User: The site I'm studying is mostly greasy. Helices and proline-containing loops form a hydrophobic surface, but polar side chains and exposed backbone are mixed in, so a binder has to bury oily surface without stranding the polar groups. The target is segregation and condensation protein B from an Oscillospiraceae bacterium, possibly just one domain of it.
Target sequence: MKEPERTAIIEALLFALAEPIEAEKISEVVGCEVGEAVSAIEKLKTKLERENRGIRILKLAGRYQMSTADEFKEYVEKALDNRRNTPLSQAALEVLSIIAYNQPVSRSFIDRIRGVDSSSSVSNLLSKDLITEAGRLDLPGRPVSFKTTDTFLRCFGLSDLTQLPPVHQENLEFSDASSTEGGEETV
The binder is a 66-residue minibinder that lays two helices against the site.
Starting binder: MEDEEDEKLERQLEESKKKAKEYYKRYKEAVKNGENYLEILAMLLYYYFRYIAAKAELRRRRRRRR
What does it rely on?

Expert: Helix 1 uses Y24, Y27, K28 and V31 around target residues P87 and L88. Helix 2 covers more ground: L38, L41 and L45 meet target F156, F49 reaches Y101 and N102, and R59 hydrogen-bonds to the backbone of R112 and I113. Keep in mind that the structures here are modelled and each verdict on binding is computed from them; nothing has been measured.

User: Let's start in the middle of helix 2. Does L45F undermine what the starting design already does well against the target?

Expert: Yes, it is predicted to undermine it; the variant comes out worse. L45 sits among target L96, S97, F152 and F156, a largely hydrophobic pocket. With F45 the model gives no placement it can trust, so there are no new contacts to interpret. Phenylalanine is just as oily but bulkier, so size may be the problem. L45 stays.

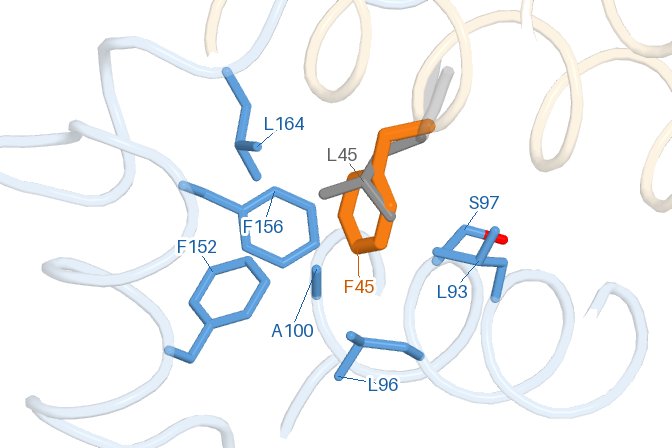
Close-up of L45F near target residues L93, L96, F152 and F156, with the old side chain in gray, the new one in orange and the target in blue. Dashes in these pictures mark polar contacts in a single prediction; the description keeps to bonds found in a majority of the models.

User: Now the start of helix 2. With respect to the target, would you kindly let me know whether the L38S variant is predicted to be an improvement on the running best?

Expert: Yes, a predicted improvement. L38 packs against target F156 and G157. S38 keeps F156, gives up G157, and its side chain hydrogen-bonds to the backbone of C155. Elsewhere, binder A56 loses its contact with F174. The smaller side chain may simply suit this spot better than leucine; whether the hydrogen bond matters can't be told from this variant alone. L38S is carried forward.

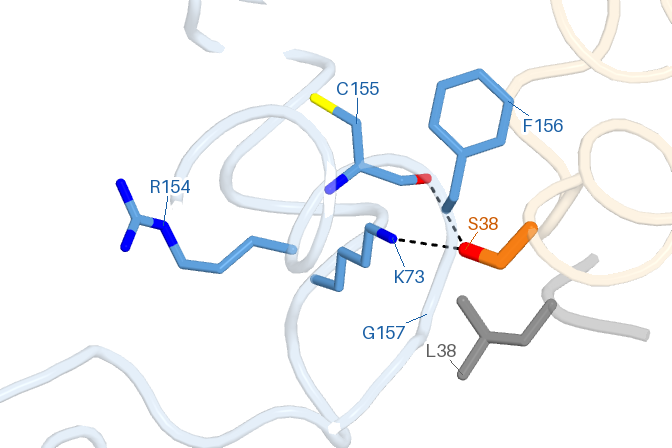
Close-up of L38S beside target residues C155, F156 and G157.

User: With S38 in place, I'd like to revisit position 45. Is L45F likely to be harmful to binding?

Expert: Yes, likely harmful: it is again predicted to be worse. This time the model does place F45, and it touches everything L45 touched plus target L93 and A100. Binder A56 also regains F174, while F49 loses S97. On contacts alone that looks like a gain, so they don't explain the result. The added bulk may cost something that a contact list can't show. L45 stays.

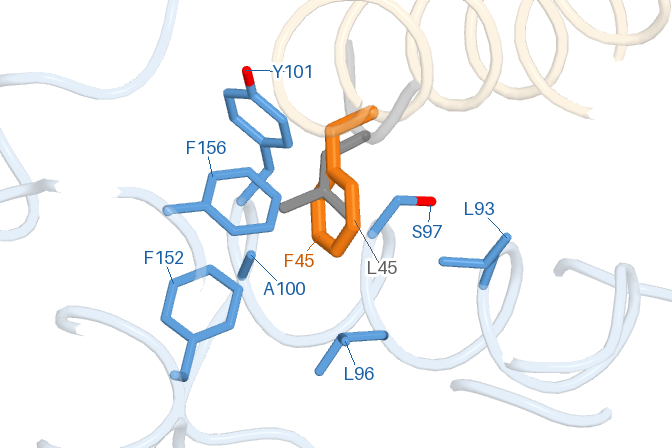
Close-up of L45F in the S38 background, with target residues L93, L96, A100, F152 and F156.

User: Two residues back, M43 only grazes target P165. Is the effect of M43Y on affinity positive, negative, or null?

Expert: Null, as far as the prediction can tell. Y43 packs more fully against P165, a reasonable pairing of an aromatic ring with a proline. Yet the variant is expected to perform about as well as the running best, so this extra contact seems to add little. M43 is kept.

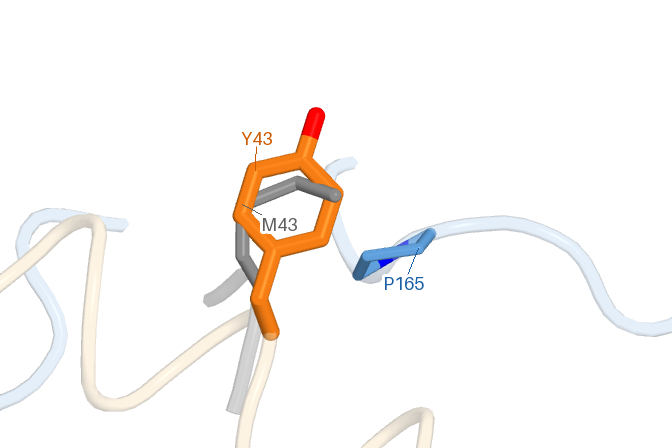
Close-up of M43Y beside target residue P165.

User: F49 lies further along helix 2, against target S97, Y101, N102 and V167. What's the effect of F49L on binding to the target?

Expert: Negative, by prediction. L49 still reaches S97, Y101 and V167, and it picks up F174, as does binder A53. What it loses is N102. Leucine is oily but has no aromatic ring, and that flat surface may be what this position needs. F49 stays.

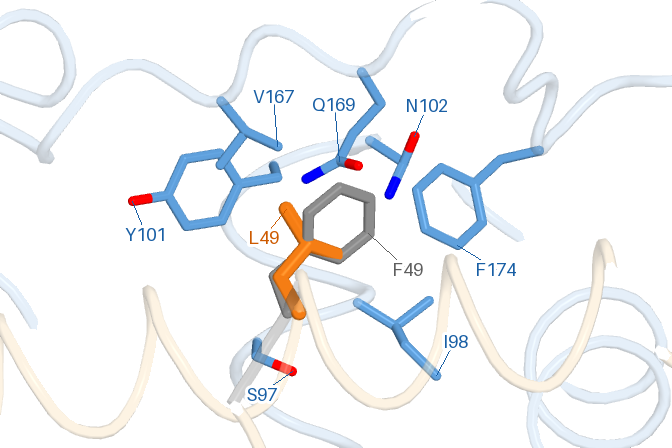
Close-up of F49L with target residues S97, Y101, N102, V167 and F174.

User: Back to position 38, now a serine. Does S38P undermine what the running best already does well against the target?

Expert: No, it is predicted to keep pace. P38 can't reproduce the side-chain hydrogen bond to the backbone of C155, but it holds on to F156 and touches G157. Binder F49 also gains I98. Since losing the hydrogen bond brings no clear penalty, that bond is probably not essential. Proline, like serine, is smaller than the original leucine, which fits the idea that size matters here. S38 remains in the running best.

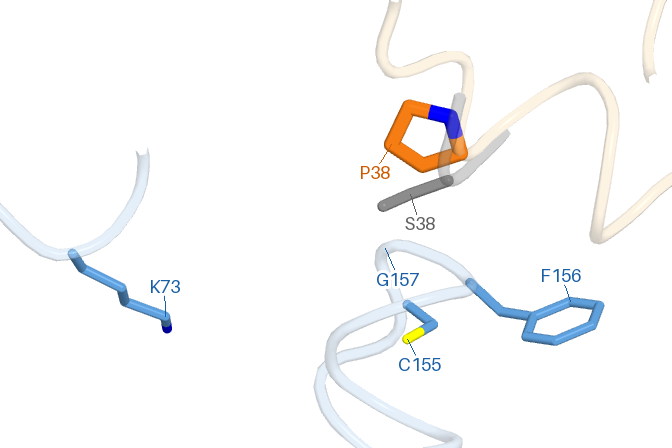
Close-up of S38P beside target residues C155, F156 and G157.

User: Toward the far end of helix 2, R59 lies near target R112, I113, R114 and G115. With respect to the target, would you kindly let me know whether the R59H variant is predicted to be an improvement on the running best?

Expert: No, a predicted step backward. In the running best R59 makes only light contact with those four residues, but H59 makes no lasting contact at all. Two distant contacts also vanish: binder Y27 on L88, and the hydrogen bond from S38 to the backbone of C155. Histidine is shorter than arginine, so it may not reach this part of the target. R59 is retained.

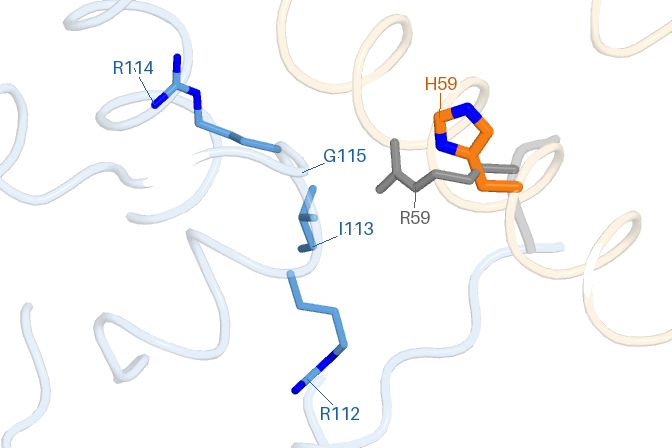
Close-up of R59H near target residues R112, I113, R114 and G115.

User: L41 packs on target F156. Is L41Y likely to be harmful to binding?

Expert: Yes, likely harmful; the variant is predicted to be worse. Y41 leaves F156, hydrogen-bonds to N102 and packs on I113, but the whole binder is modelled in a different pose, so this is not a simple swap of one contact for another. Tyrosine is larger and more polar than leucine, which may make it a poor fit beside F156. L41 stays.

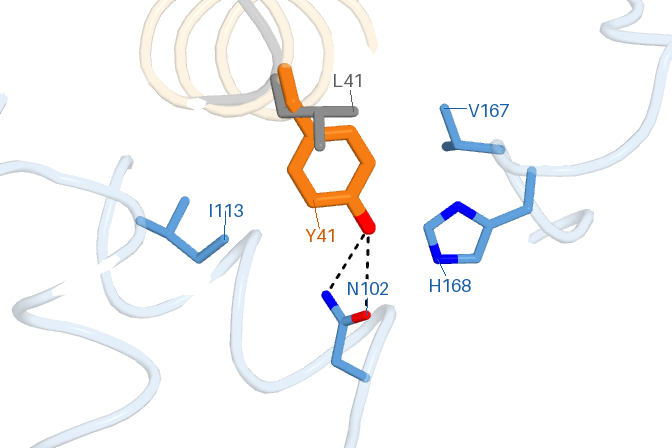
Close-up of L41Y with the old binder laid onto the new pose, showing target residues N102, I113 and V167.

User: I52 packs on target E94, I98 and I113. Is the effect of I52A on affinity positive, negative, or null?

Expert: Positive, according to the prediction. A52 keeps E94 and I98 but gives up I113. Meanwhile, neighbouring F49 gains contact with I98, and its backbone hydrogen-bonds to S97. Trimming the side chain at 52 may let F49 settle more closely, which would outweigh the lost contact. I52A joins the running best.

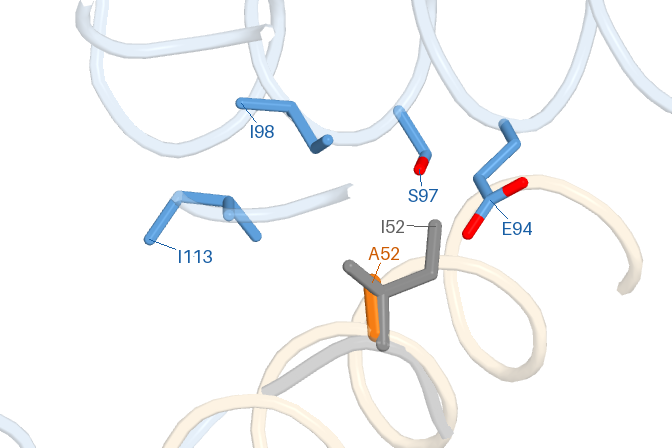
Close-up of I52A with target residues E94, S97, I98 and I113.

User: That brings F49 back into view. What's the effect of F49Y on binding to the target?

Expert: Positive, again as a prediction. Y49 keeps every contact F49 had, with S97, I98, Y101, N102 and V167, and adds a hydrogen bond to N102. Tyrosine keeps the aromatic ring and brings a hydroxyl, which probably suits a spot where oily and polar target groups sit side by side. F49Y is carried forward.

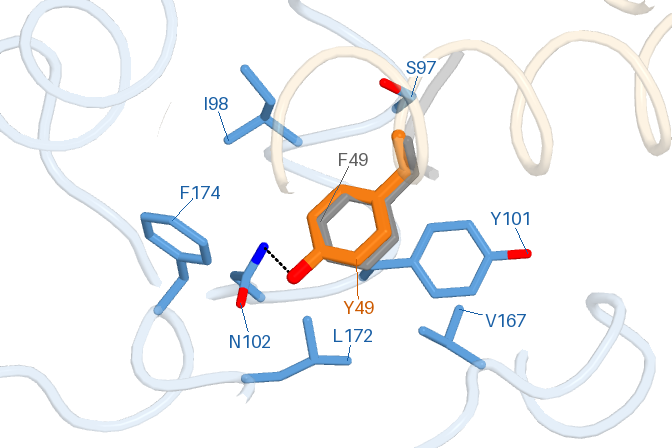
Close-up of F49Y with target residues S97, I98, Y101, N102 and V167.

User: Near the beginning of helix 1, E5 just brushes target N171. Does E5M undermine what the running best already does well against the target?

Expert: No, it is predicted to keep pace. M5 loses even that faint touch, and the expected binding hardly changes. The likely reason is that this position contributes little in either form. E5 is kept.

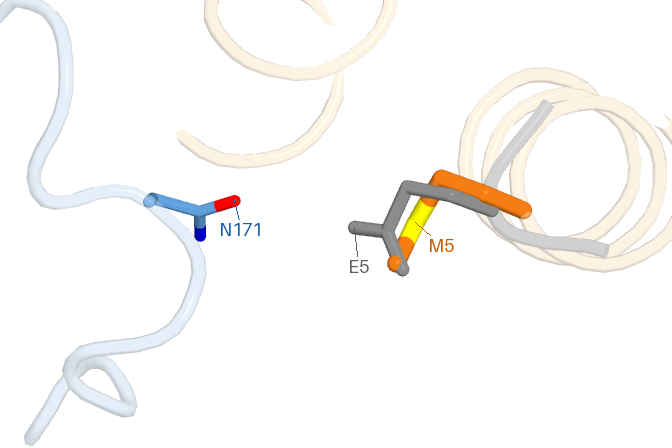
Close-up of E5M near target residue N171.

User: Next, three mutations at once: K8R on helix 1, with A42L and A53L on helix 2. With respect to the target, would you kindly let me know whether this variant is predicted to be an improvement on the running best?

Expert: Yes, a predicted improvement. A42 barely met F156 and P165, while L42 packs on F156 and L158. A53 touched F174; L53 holds that and adds Q169. At position 8, a faint touch on E170 becomes an equally faint one on Q169. The larger oily side chains may bury more of the surface, but the three mutations came together, so none can claim the credit. All three are carried forward.

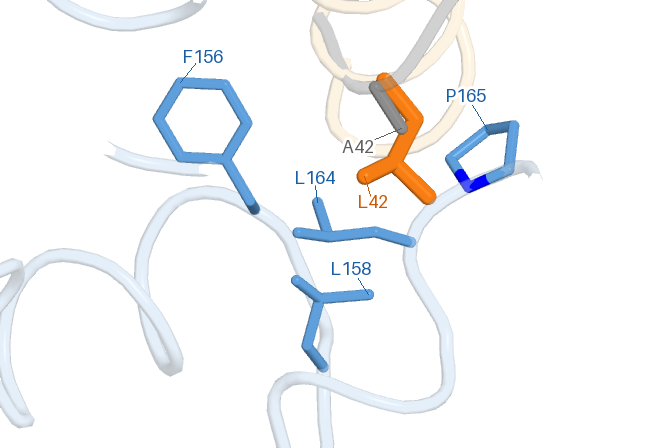
Close-up of A42L with target residues F156, L158 and P165.

User: With L42 now beside it, is L41Y likely to be harmful to binding?

Expert: Yes, likely harmful, and this time by a wide margin: the prediction is far worse than the running best. L41 still packs on F156, whereas the model can't settle on a reliable placement for the Y41 variant. Tyrosine's extra size and polarity remain a plausible cause, though without a dependable model the contacts can't confirm it. L41 stays.

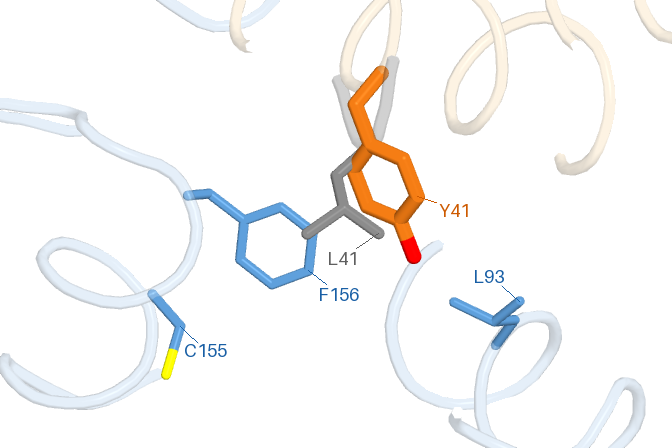
Close-up of L41Y in the later background, with target residues L93, C155 and F156.

User: E57 only skims target F174. Is the effect of E57N on affinity positive, negative, or null?

Expert: Null, by prediction. N57 packs on F174 and its side chain hydrogen-bonds to the backbone of N171 and F174, yet the variant is expected to be about level with the running best. The contacts don't explain why these additions bring no benefit. E57 is kept.

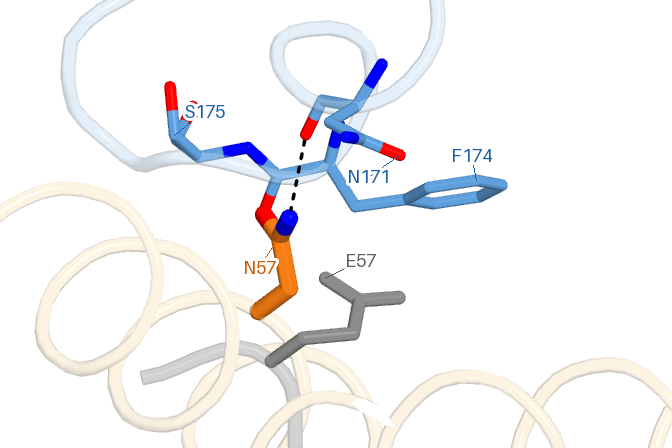
Close-up of E57N with target residues N171 and F174.

User: Another set of three: Q12E and Y27F on helix 1, and L53A on helix 2. What's their combined effect on binding to the target?

Expert: Negative, in the prediction. E12 loses a light touch on Q169. Y27 packs on P87 and L93 and hydrogen-bonds to the backbone of L88; F27 has no hydroxyl and only grazes L88. A53 drops both Q169 and F174. Binder Y24 also loses S89, and V31 loses P87. Losing polar and oily contacts together may explain the decline, but the share due to each mutation is unknown. None is adopted.

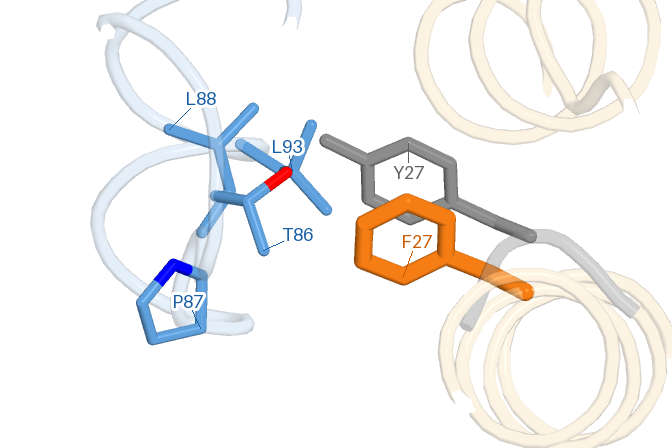
Close-up of Y27F with target residues P87, L88 and L93.

User: So where does the running best end up?

Expert: It carries K8R, L38S, A42L, F49Y, I52A and A53L, and is predicted to be far better than the starting design, with a confidently modelled interface.
Final binder: MEDEEDERLERQLEESKKKAKEYYKRYKEAVKNGENYSEILLMLLYYYYRYALAKAELRRRRRRRR

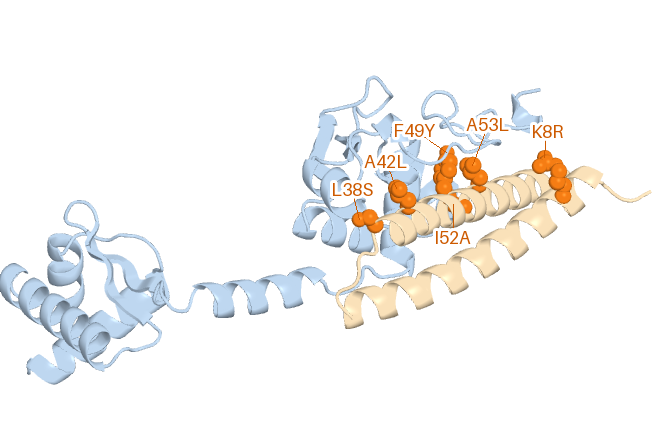
The whole final complex, with the target in pale blue, the binder in pale orange and the side chains that differ from the start as orange spheres.

User: What does this target want from a binder, then?

Expert: The predictions favor a helix 2 that is oily but carefully sized. Leucine suits positions 41 and 45 around target F156; avoid tyrosine at 41 and phenylalanine at 45, each of which fared worse in two backgrounds. Position 49 wants an aromatic ring, best with a hydroxyl that can reach N102, and leucine is a poor substitute. Small residues do well at 38, where serine beats leucine and proline matches serine, and at 52, where alanine beats isoleucine. Arginine is preferred to histidine at 59.

Other lessons are less certain. Leucines at 42 and 53 look useful for covering F156, L158 and F174, but they arrived together with K8R. On helix 1, Y27 appears worth keeping for P87 and the backbone of L88, though its loss was tested only alongside other changes. Positions 5, 43 and 57 tolerate the swaps tried. The broader caution is that extra contacts alone don't ensure a better prediction: F45, Y43 and N57 all gained some without any predicted benefit.